# A nanobody against a bacterial SWIM-type domain-containing protein

The target is a bacterial SWIM-type domain-containing protein, or possibly one domain of it: MISKIQKAKEYASEPHRIQFKQFTVQFDGIHDGHTVTYNEGQWHCDCHYFEGHGICSHTMAMERVLGVMLPEREQETP

The starting design is a nanobody (VHH): EVQLVESGGGVVQPGGSLRLSCVASRILEDESSMAWYRQTPGNQRDWLATIMAFGGTNYADSVKGRFTVSRDNAKNTVYLQMNSLRPEDTALYYCRDHDSGYWGQGTLVTVSS

Backbone model:
């Protein structure tokens, strides 16, 4: 018999079972904190660099941290 | 060292479409974030669209709904599909690899009747 705690530990080691749909996080950068949001393939960061480039170190880092827990890598039409 | 080569530019009438390609000559084994920019003479490069390493996309307001960025990792290629082209879209178009910071040499798009 597997207790709920043991099942939780097993699930925690299986990130492929998890798929983030939408989230908002506070990202503490070296100098400033920033809000990073994700909504079904659409990223946003309130940092100035993101405004001018549609990407920043914060969103790149979040992609790497979350890895397989993000939706599949298919391009989405806007 | 990464070399990026844009292609697919040309002359097209207003309302027309073009698809630009950006081929990386070397490694896209790592998942690279790629972006498209354009430049007119005497101005700085304007960001247009980004495709992130894991597939997320973002667009500048000036092209949202008309341009679509996509990638084919098997071909080390990123595309920019440009629809409903306007004379003000006339520019030299560049791709950029944000992981390495390298730029391509550009491909010219002219929208003229």
């Amino acid at each position: 018999m597997i207790s709920k705690i043991q099942k939780a530990k097993e699930y925690a080691s299986e990130p492929h079972r998890i798929q983030f749909k939408q989230f908002t996080v506070q990202f503490d950068g070296i100098h400033d904190g920033h809000t990073v949001t994700y909504n079904e393939g659409q990223w946003h960061c309130d940092c100035h660099y993101f405004e001018g480039h549609g990407i920043c170190s914060h969103t790149m880092a979040m992609e790497r941290v979350l890895g397989v827990m993000l939706p599949e890598r298919e391009q989405e039409t806007p | 060292e990464v070399q990026l080569v844009e292609s697919g530019g040309g002359v097209v009438q207003p309302g027309g479409s073009l698809r630009l390609s950006c081929v990386a000559s070397r490694i896209l084994e790592d998942e690279s974030s790629m972006a498209w920019y354009r430049q007119t003479p005497g101005n700085q490069r304007d960001w247009l669209a980004t495709i992130m390493a894991f597939g997320g996309t973002n667009y500048a307001d000036s092209v949202k709904g008309r341009f679509t960025v996509s990638r084919d990792n098997a071909k080390n290629t990123v595309y920019l599909q440009m629809n409903s082209l306007r004379p003000e879209d006339t520019a030299l178009y560049y791709c950029r690899d944000h992981d390495s910071g390298y730029w391509g040499q550009g491909t010219l798009v002219t929208v003229s009747s």

All structures and binding outcomes here come from computation, and none has been measured. Numbering runs sequentially along each chain and follows no antibody scheme. Residues belong to the binder unless marked as the target's.

The starting design leans on CDR2. M52 lies against target W43, I55, T59 and E63, while the backbones of A53 and F54 hydrogen-bond to target E63. Framework residues Y37 and W47 hold target H53. In CDR3, R96 and H98 meet target Y49, and D99 forms a salt bridge with target R64. In CDR1, E31 pairs with target R73.

1. In the Y59M variant, predicted recognition of the target is about the same. Neither tyrosine nor methionine makes a lasting contact from this CDR2 position, which may explain the indifference. The starting design remains the running best.

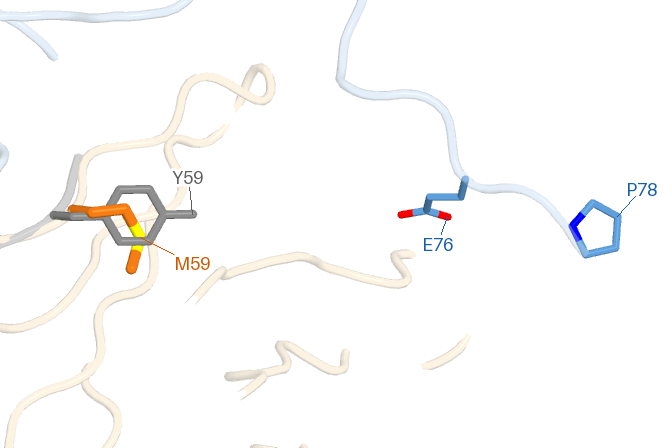
Y59M beside target E76 and P78, with the old side chain gray, the new one orange and target residues blue. In every panel, a dashed line is a polar contact in that particular model; the discussion ignores those that don't recur across predictions.

2. S33W/A53K/H98S yields a binder expected to grip the target less firmly than the running best. Beforehand, S33 in CDR1 grazes the target, A53 bonds to target E63, and H98 rests on target Y49, H53 and I55. The candidate has no reliable placement, so added bulk and lost ring packing cannot be separated as causes.

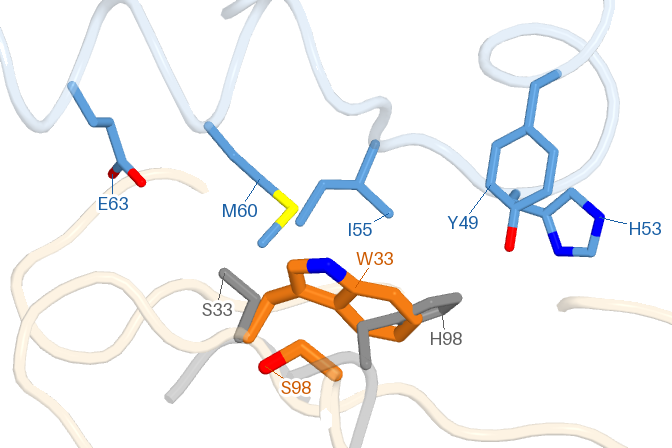
S33W and H98S, laid onto the earlier pose, with target Y49, H53, I55, M60 and E63.

3. Engineered into the running best, F54L tightens predicted binding. Leucine keeps the contacts with target E63 and L70, trades target G67 for E72, and adds a main-chain hydrogen bond with target R73. The smaller side chain may let the two backbones approach. The swap is kept.

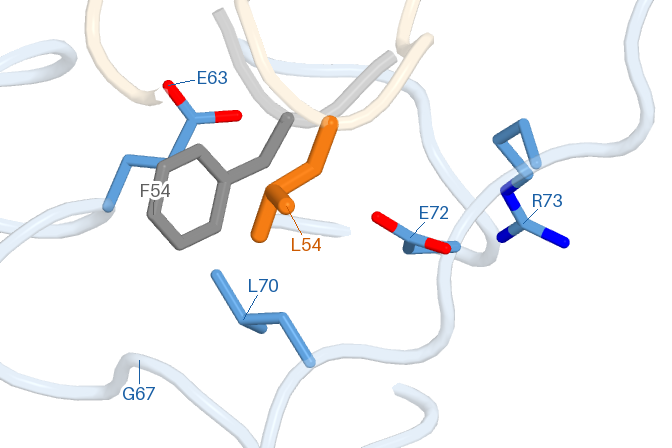
F54L among target E63, G67, L70, E72 and R73.

4. In silico, L54E/T57L/H98L should lower affinity sharply. No dependable bound structure emerges. Glutamate would bring negative charge beside target E63 and E72, and the H98 ring is lost from target Y49, H53 and I55. T57 had bonded to target Q42 through its backbone. No single swap can be blamed.

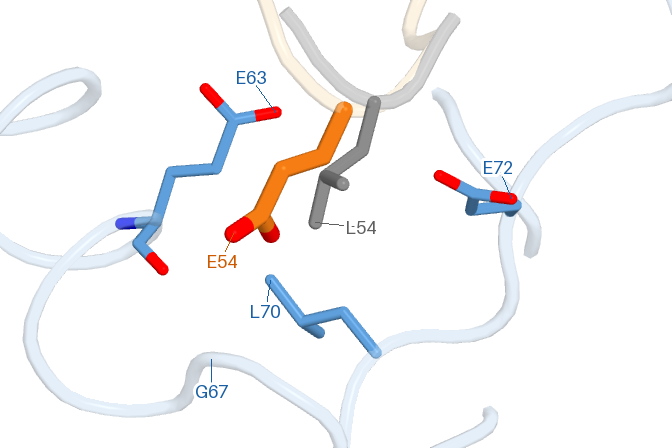
L54E, laid onto the earlier pose, with target E63, G67, L70 and E72.

5. In the E31I/A53G/L54R variant, modelled recognition is better. Arginine adds a salt bridge with target E72 and hydrogen bonds to the backbones of target G67 and L70, none of which a leucine side chain can offer. G53 bonds through its backbone to target E63, which A53 by now only brushed. I31 grazes target E63 and R64, whereas E31 no longer had a steady partner. Arginine is a plausible contributor, but its share is not isolated here. All three swaps carry forward.

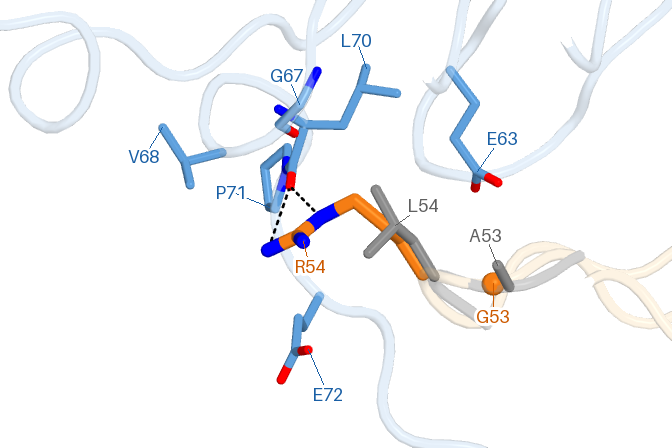
L54R and A53G with target E63, G67, L70 and E72.

6. G55P/G56T yields a binder predicted to grip more firmly than the running best. Both CDR2 glycines had only skimmed the surface. Proline now lies against target R73 and Q75, while threonine meets target G41, Q42 and W43 and hydrogen-bonds to target E63, although G53 loses its own bond there. The pair probably fills space and stiffens the loop, and both are retained.

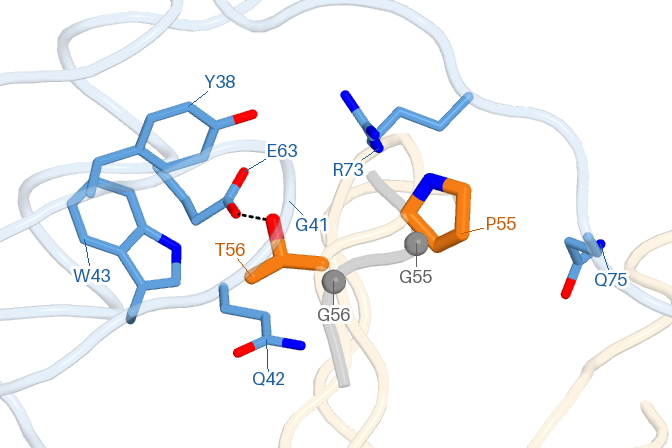
G55P and G56T with target G41, Q42, W43, E63, R73 and Q75.

7. Introduced into the running best, T50F greatly loosens computed binding. T50 in CDR2 hydrogen-bonds to the backbone of target H53 and touches target I55. A phenyl ring cannot make that bond and is probably too large for the site. The candidate finds no convincing fit.

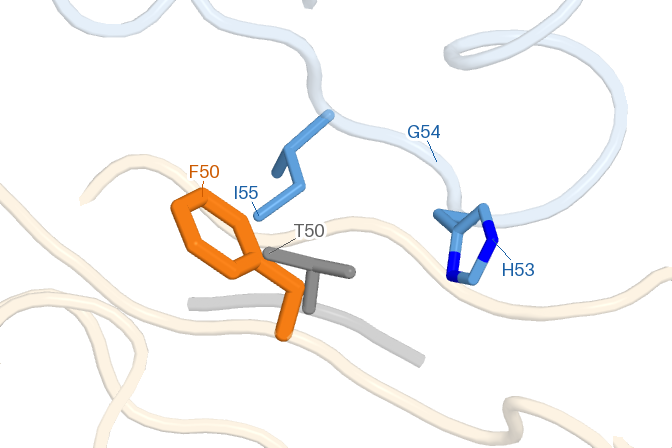
T50F beside target H53, G54 and I55.

8. In silico, S33A should raise affinity. Serine and alanine both make only glancing contact with target I55 and M60, so the contacts do not explain the gain. Removing a hydroxyl beside these nonpolar side chains may lower the cost of shedding water. A33 joins the running best.

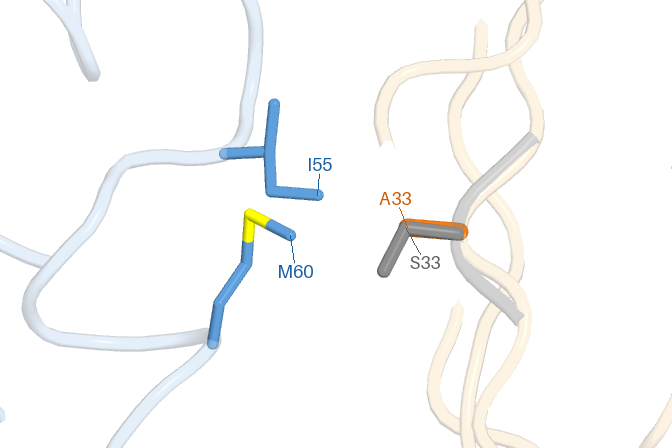
S33A beside target I55 and M60.

9. In the Y59K variant, predicted recognition is poorer. Lysine forms a salt bridge with target E76, where tyrosine had no stable partner, so the contacts leave the decline unexplained. In general, an exposed ion pair may repay little of its cost in hydration and mobility.

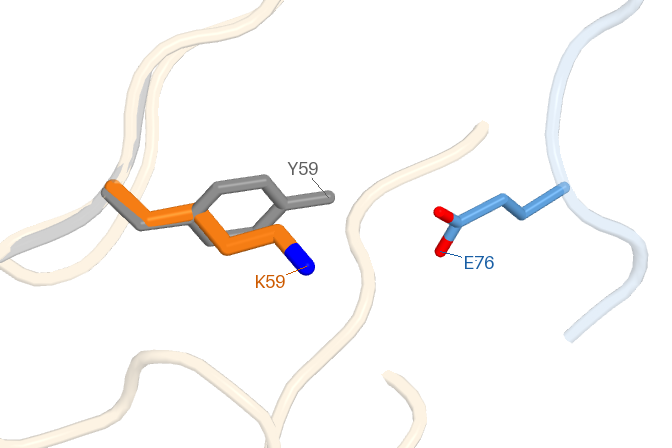
Y59K beside target E76.

10. M52F yields a binder expected to hold the target far less firmly. Methionine fits against target I55, T59, M60 and E63, and phenylalanine exchanges target M60 for W43. Neighbouring contacts shift too: some are gained, but R54 leaves target V68 and T56 leaves target Y38. A rigid ring seems to disturb a site that a flexible chain can follow.

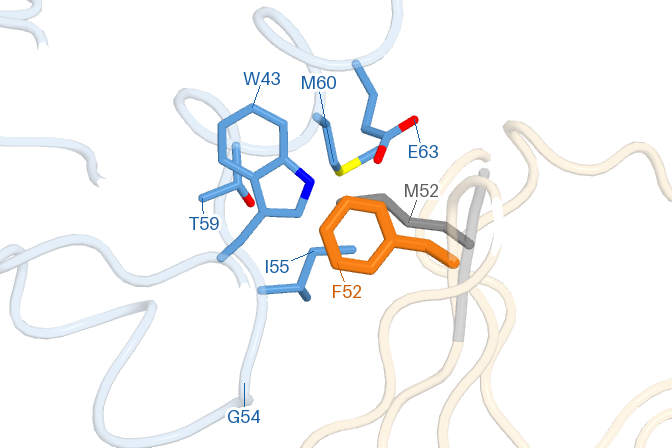
M52F among target W43, I55, T59, M60 and E63.

11. Engineered into the running best, R54G severely weakens predicted binding. Glycine removes the side chain that pairs with target E72 and bonds to the backbones of target V68 and L70, and it may also slacken the loop. No trustworthy complex results. This lone swap shows how much the model depends on a side chain here.

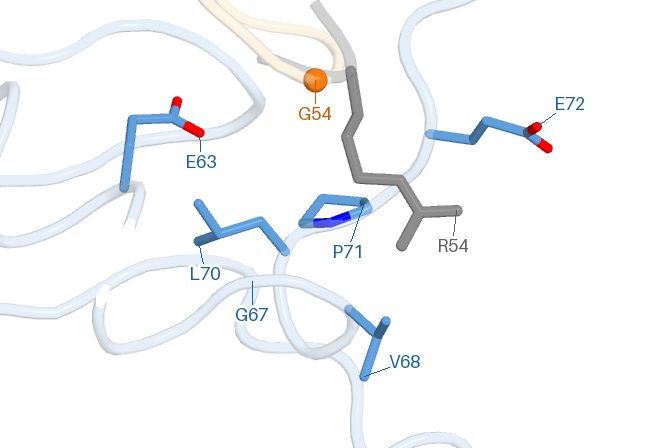
R54G with target E63, V68, L70 and E72.

12. By computation, T56L should lower affinity a great deal. In the running best, threonine nestles against target Y38, G41 and W43 and hydrogen-bonds to target W43 and E63. Leucine is larger and has no hydroxyl, which probably explains why the candidate cannot be placed with confidence.

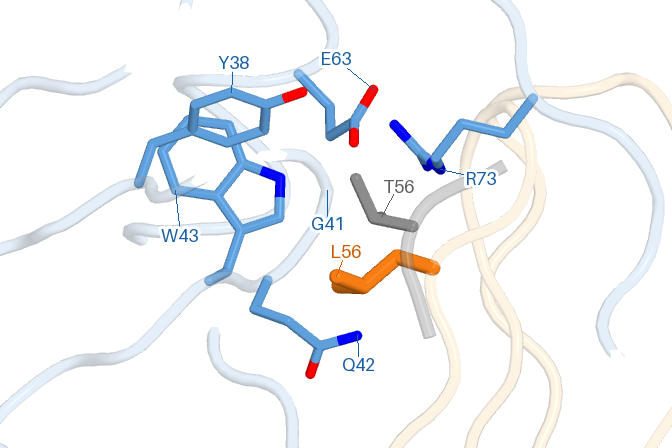
T56L with target Y38, G41, W43 and E63.

13. In the M52H/R54K variant, modelled recognition is far poorer. Histidine loses methionine's contacts with target T59 and M60. Lysine keeps the salt bridge to target E72 but bonds to the backbone of target G67 instead of V68 and L70. Preserving the charge does not rescue this pair, though either swap could be responsible.

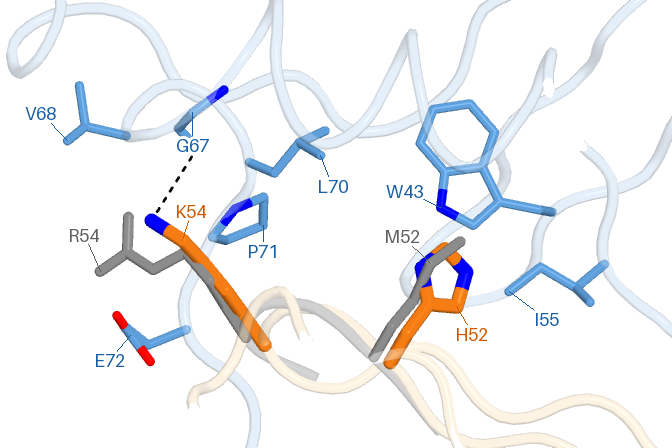
M52H and R54K with target I55, G67, V68, L70 and E72.

14. G53H/T56S yields a binder predicted to grip much less firmly. Histidine, like glycine, scarcely reaches target E63. Serine keeps the hydrogen bond to target W43 but loses threonine's packing and its bond to target E63. The threonine methyl group may help seat the hydroxyl, although the accompanying histidine clouds that inference.

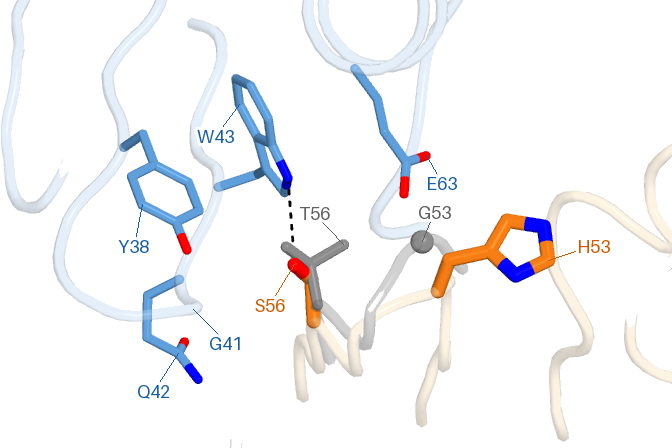
G53H and T56S with target Y38, G41, W43 and E63.

15. Built into the running best, M52L/R54G greatly loosens computed binding. The candidate has no settled position on the target. Branched leucine replaces the methionine lying on target I55 and M60, and the arginine link to target E72 disappears. Since R54G alone is already very damaging, little can be concluded about leucine.

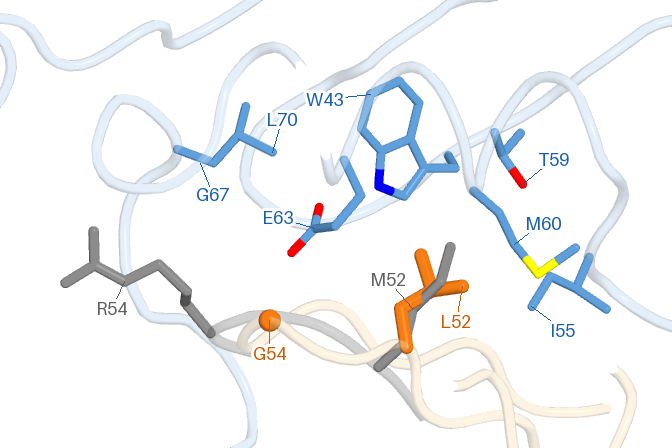
M52L and R54G with target I55, T59, M60, E63 and L70.

16. In silico, I31D should lower affinity. Isoleucine now rests against target E63 and R64. Aspartate replaces that packing with a salt bridge and a backbone hydrogen bond to target R64, while M52 loses target T59 and T56 loses its bond to target W43. The new pairing may draw the binder away from its better CDR2 fit.

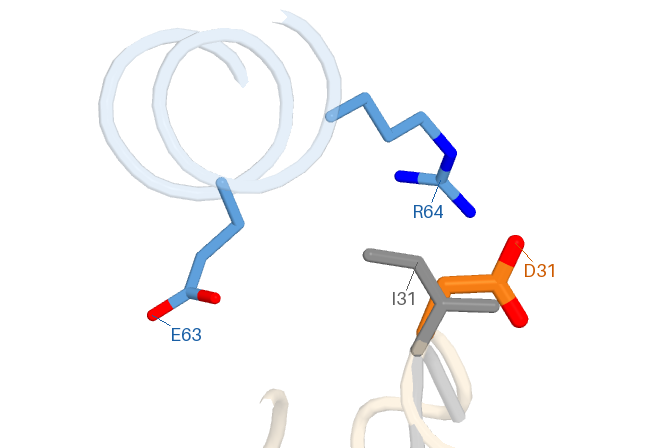
I31D beside target E63 and R64.

17. In the P55L/T56G variant, predicted recognition is much poorer. The swaps remove the proline that meets target R73 and Q75 and the threonine that bonds to target W43 and E63. The bound arrangement is uncertain. Lost contacts and a more mobile loop are plausible causes, and neither swap is isolated.

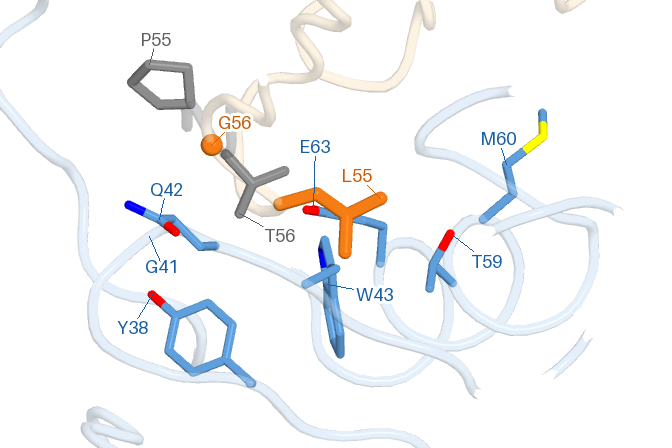
P55L and T56G, laid onto the earlier pose, with target Y38, G41, W43 and E63.

18. G53S yields a binder expected to grip less firmly than the running best. Serine touches and hydrogen-bonds to target E63, which glycine hardly reaches. However, R54 loses its packing against target V68, and T56 loses target Y38 and its bond to target W43. The local gain appears to come at the neighbours' expense.

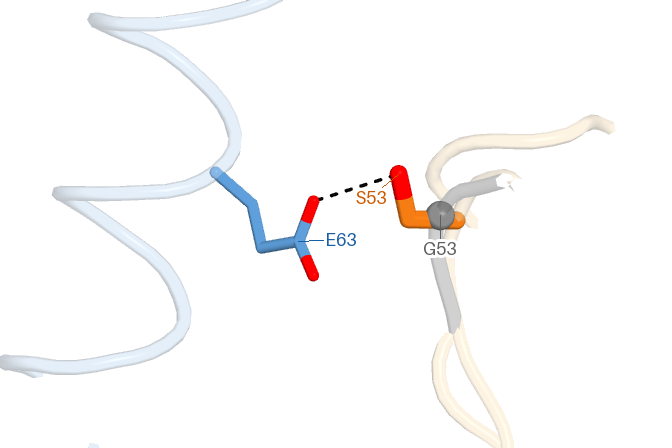
G53S beside target E63.

19. Engineered into the running best, P55D sharply loosens predicted binding. Aspartate might seem a partner for target R73, yet no credible complex forms. Proline's packing against target R73 and Q75 is given up, and a negative charge may be unwelcome in a loop that also faces target E63 and E72.

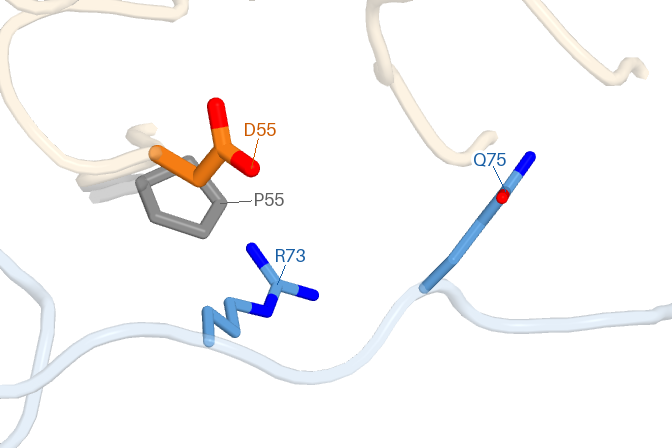
P55D beside target R73 and Q75.

The best design overall is candidate 8, which carries E31I/S33A/A53G/F54R/G55P/G56T and is predicted to bind far better than the start, with a confidently modelled interface: EVQLVESGGGVVQPGGSLRLSCVASRILEDISAMAWYRQTPGNQRDWLATIMGRPTTNYADSVKGRFTVSRDNAKNTVYLQMNSLRPEDTALYYCRDHDSGYWGQGTLVTVSS

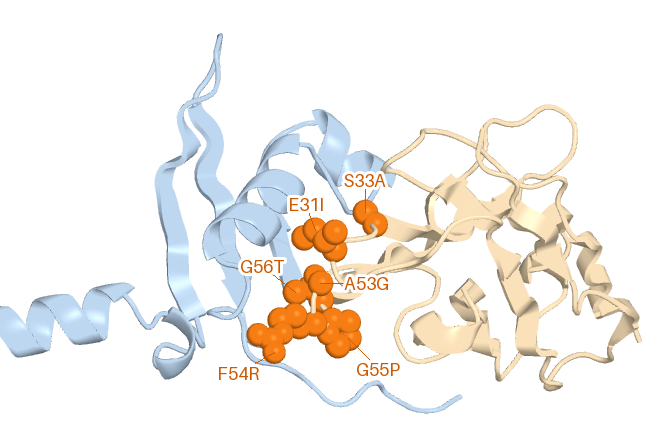
The final complex, with the target pale blue, the binder pale orange and side chains that differ from the start as orange spheres.

For this target, the predictions favor an interface carried by CDR2. They prefer a small hydrogen-bonding threonine at 50 and a flexible methionine at 52, against target I55, T59 and M60. Arginine at 54 reaches both target E72 and the nearby backbone, proline at 55 lies along target R73 and Q75, and threonine at 56 links target W43 and E63. Around this core they favor isoleucine at 31, alanine at 33 and glycine at 53. Y37, W47 and R96 hold target H53 and Y49, although no candidate tests them.

The predictions disfavor aromatic rings at 50 and 52, loss of the side chain at 54, an acid at 55 and a larger nonpolar residue at 56. They also caution against adding polar contacts for their own sake: D31, S53 and K59 each gain a salt bridge or hydrogen bond, and each lowers predicted affinity.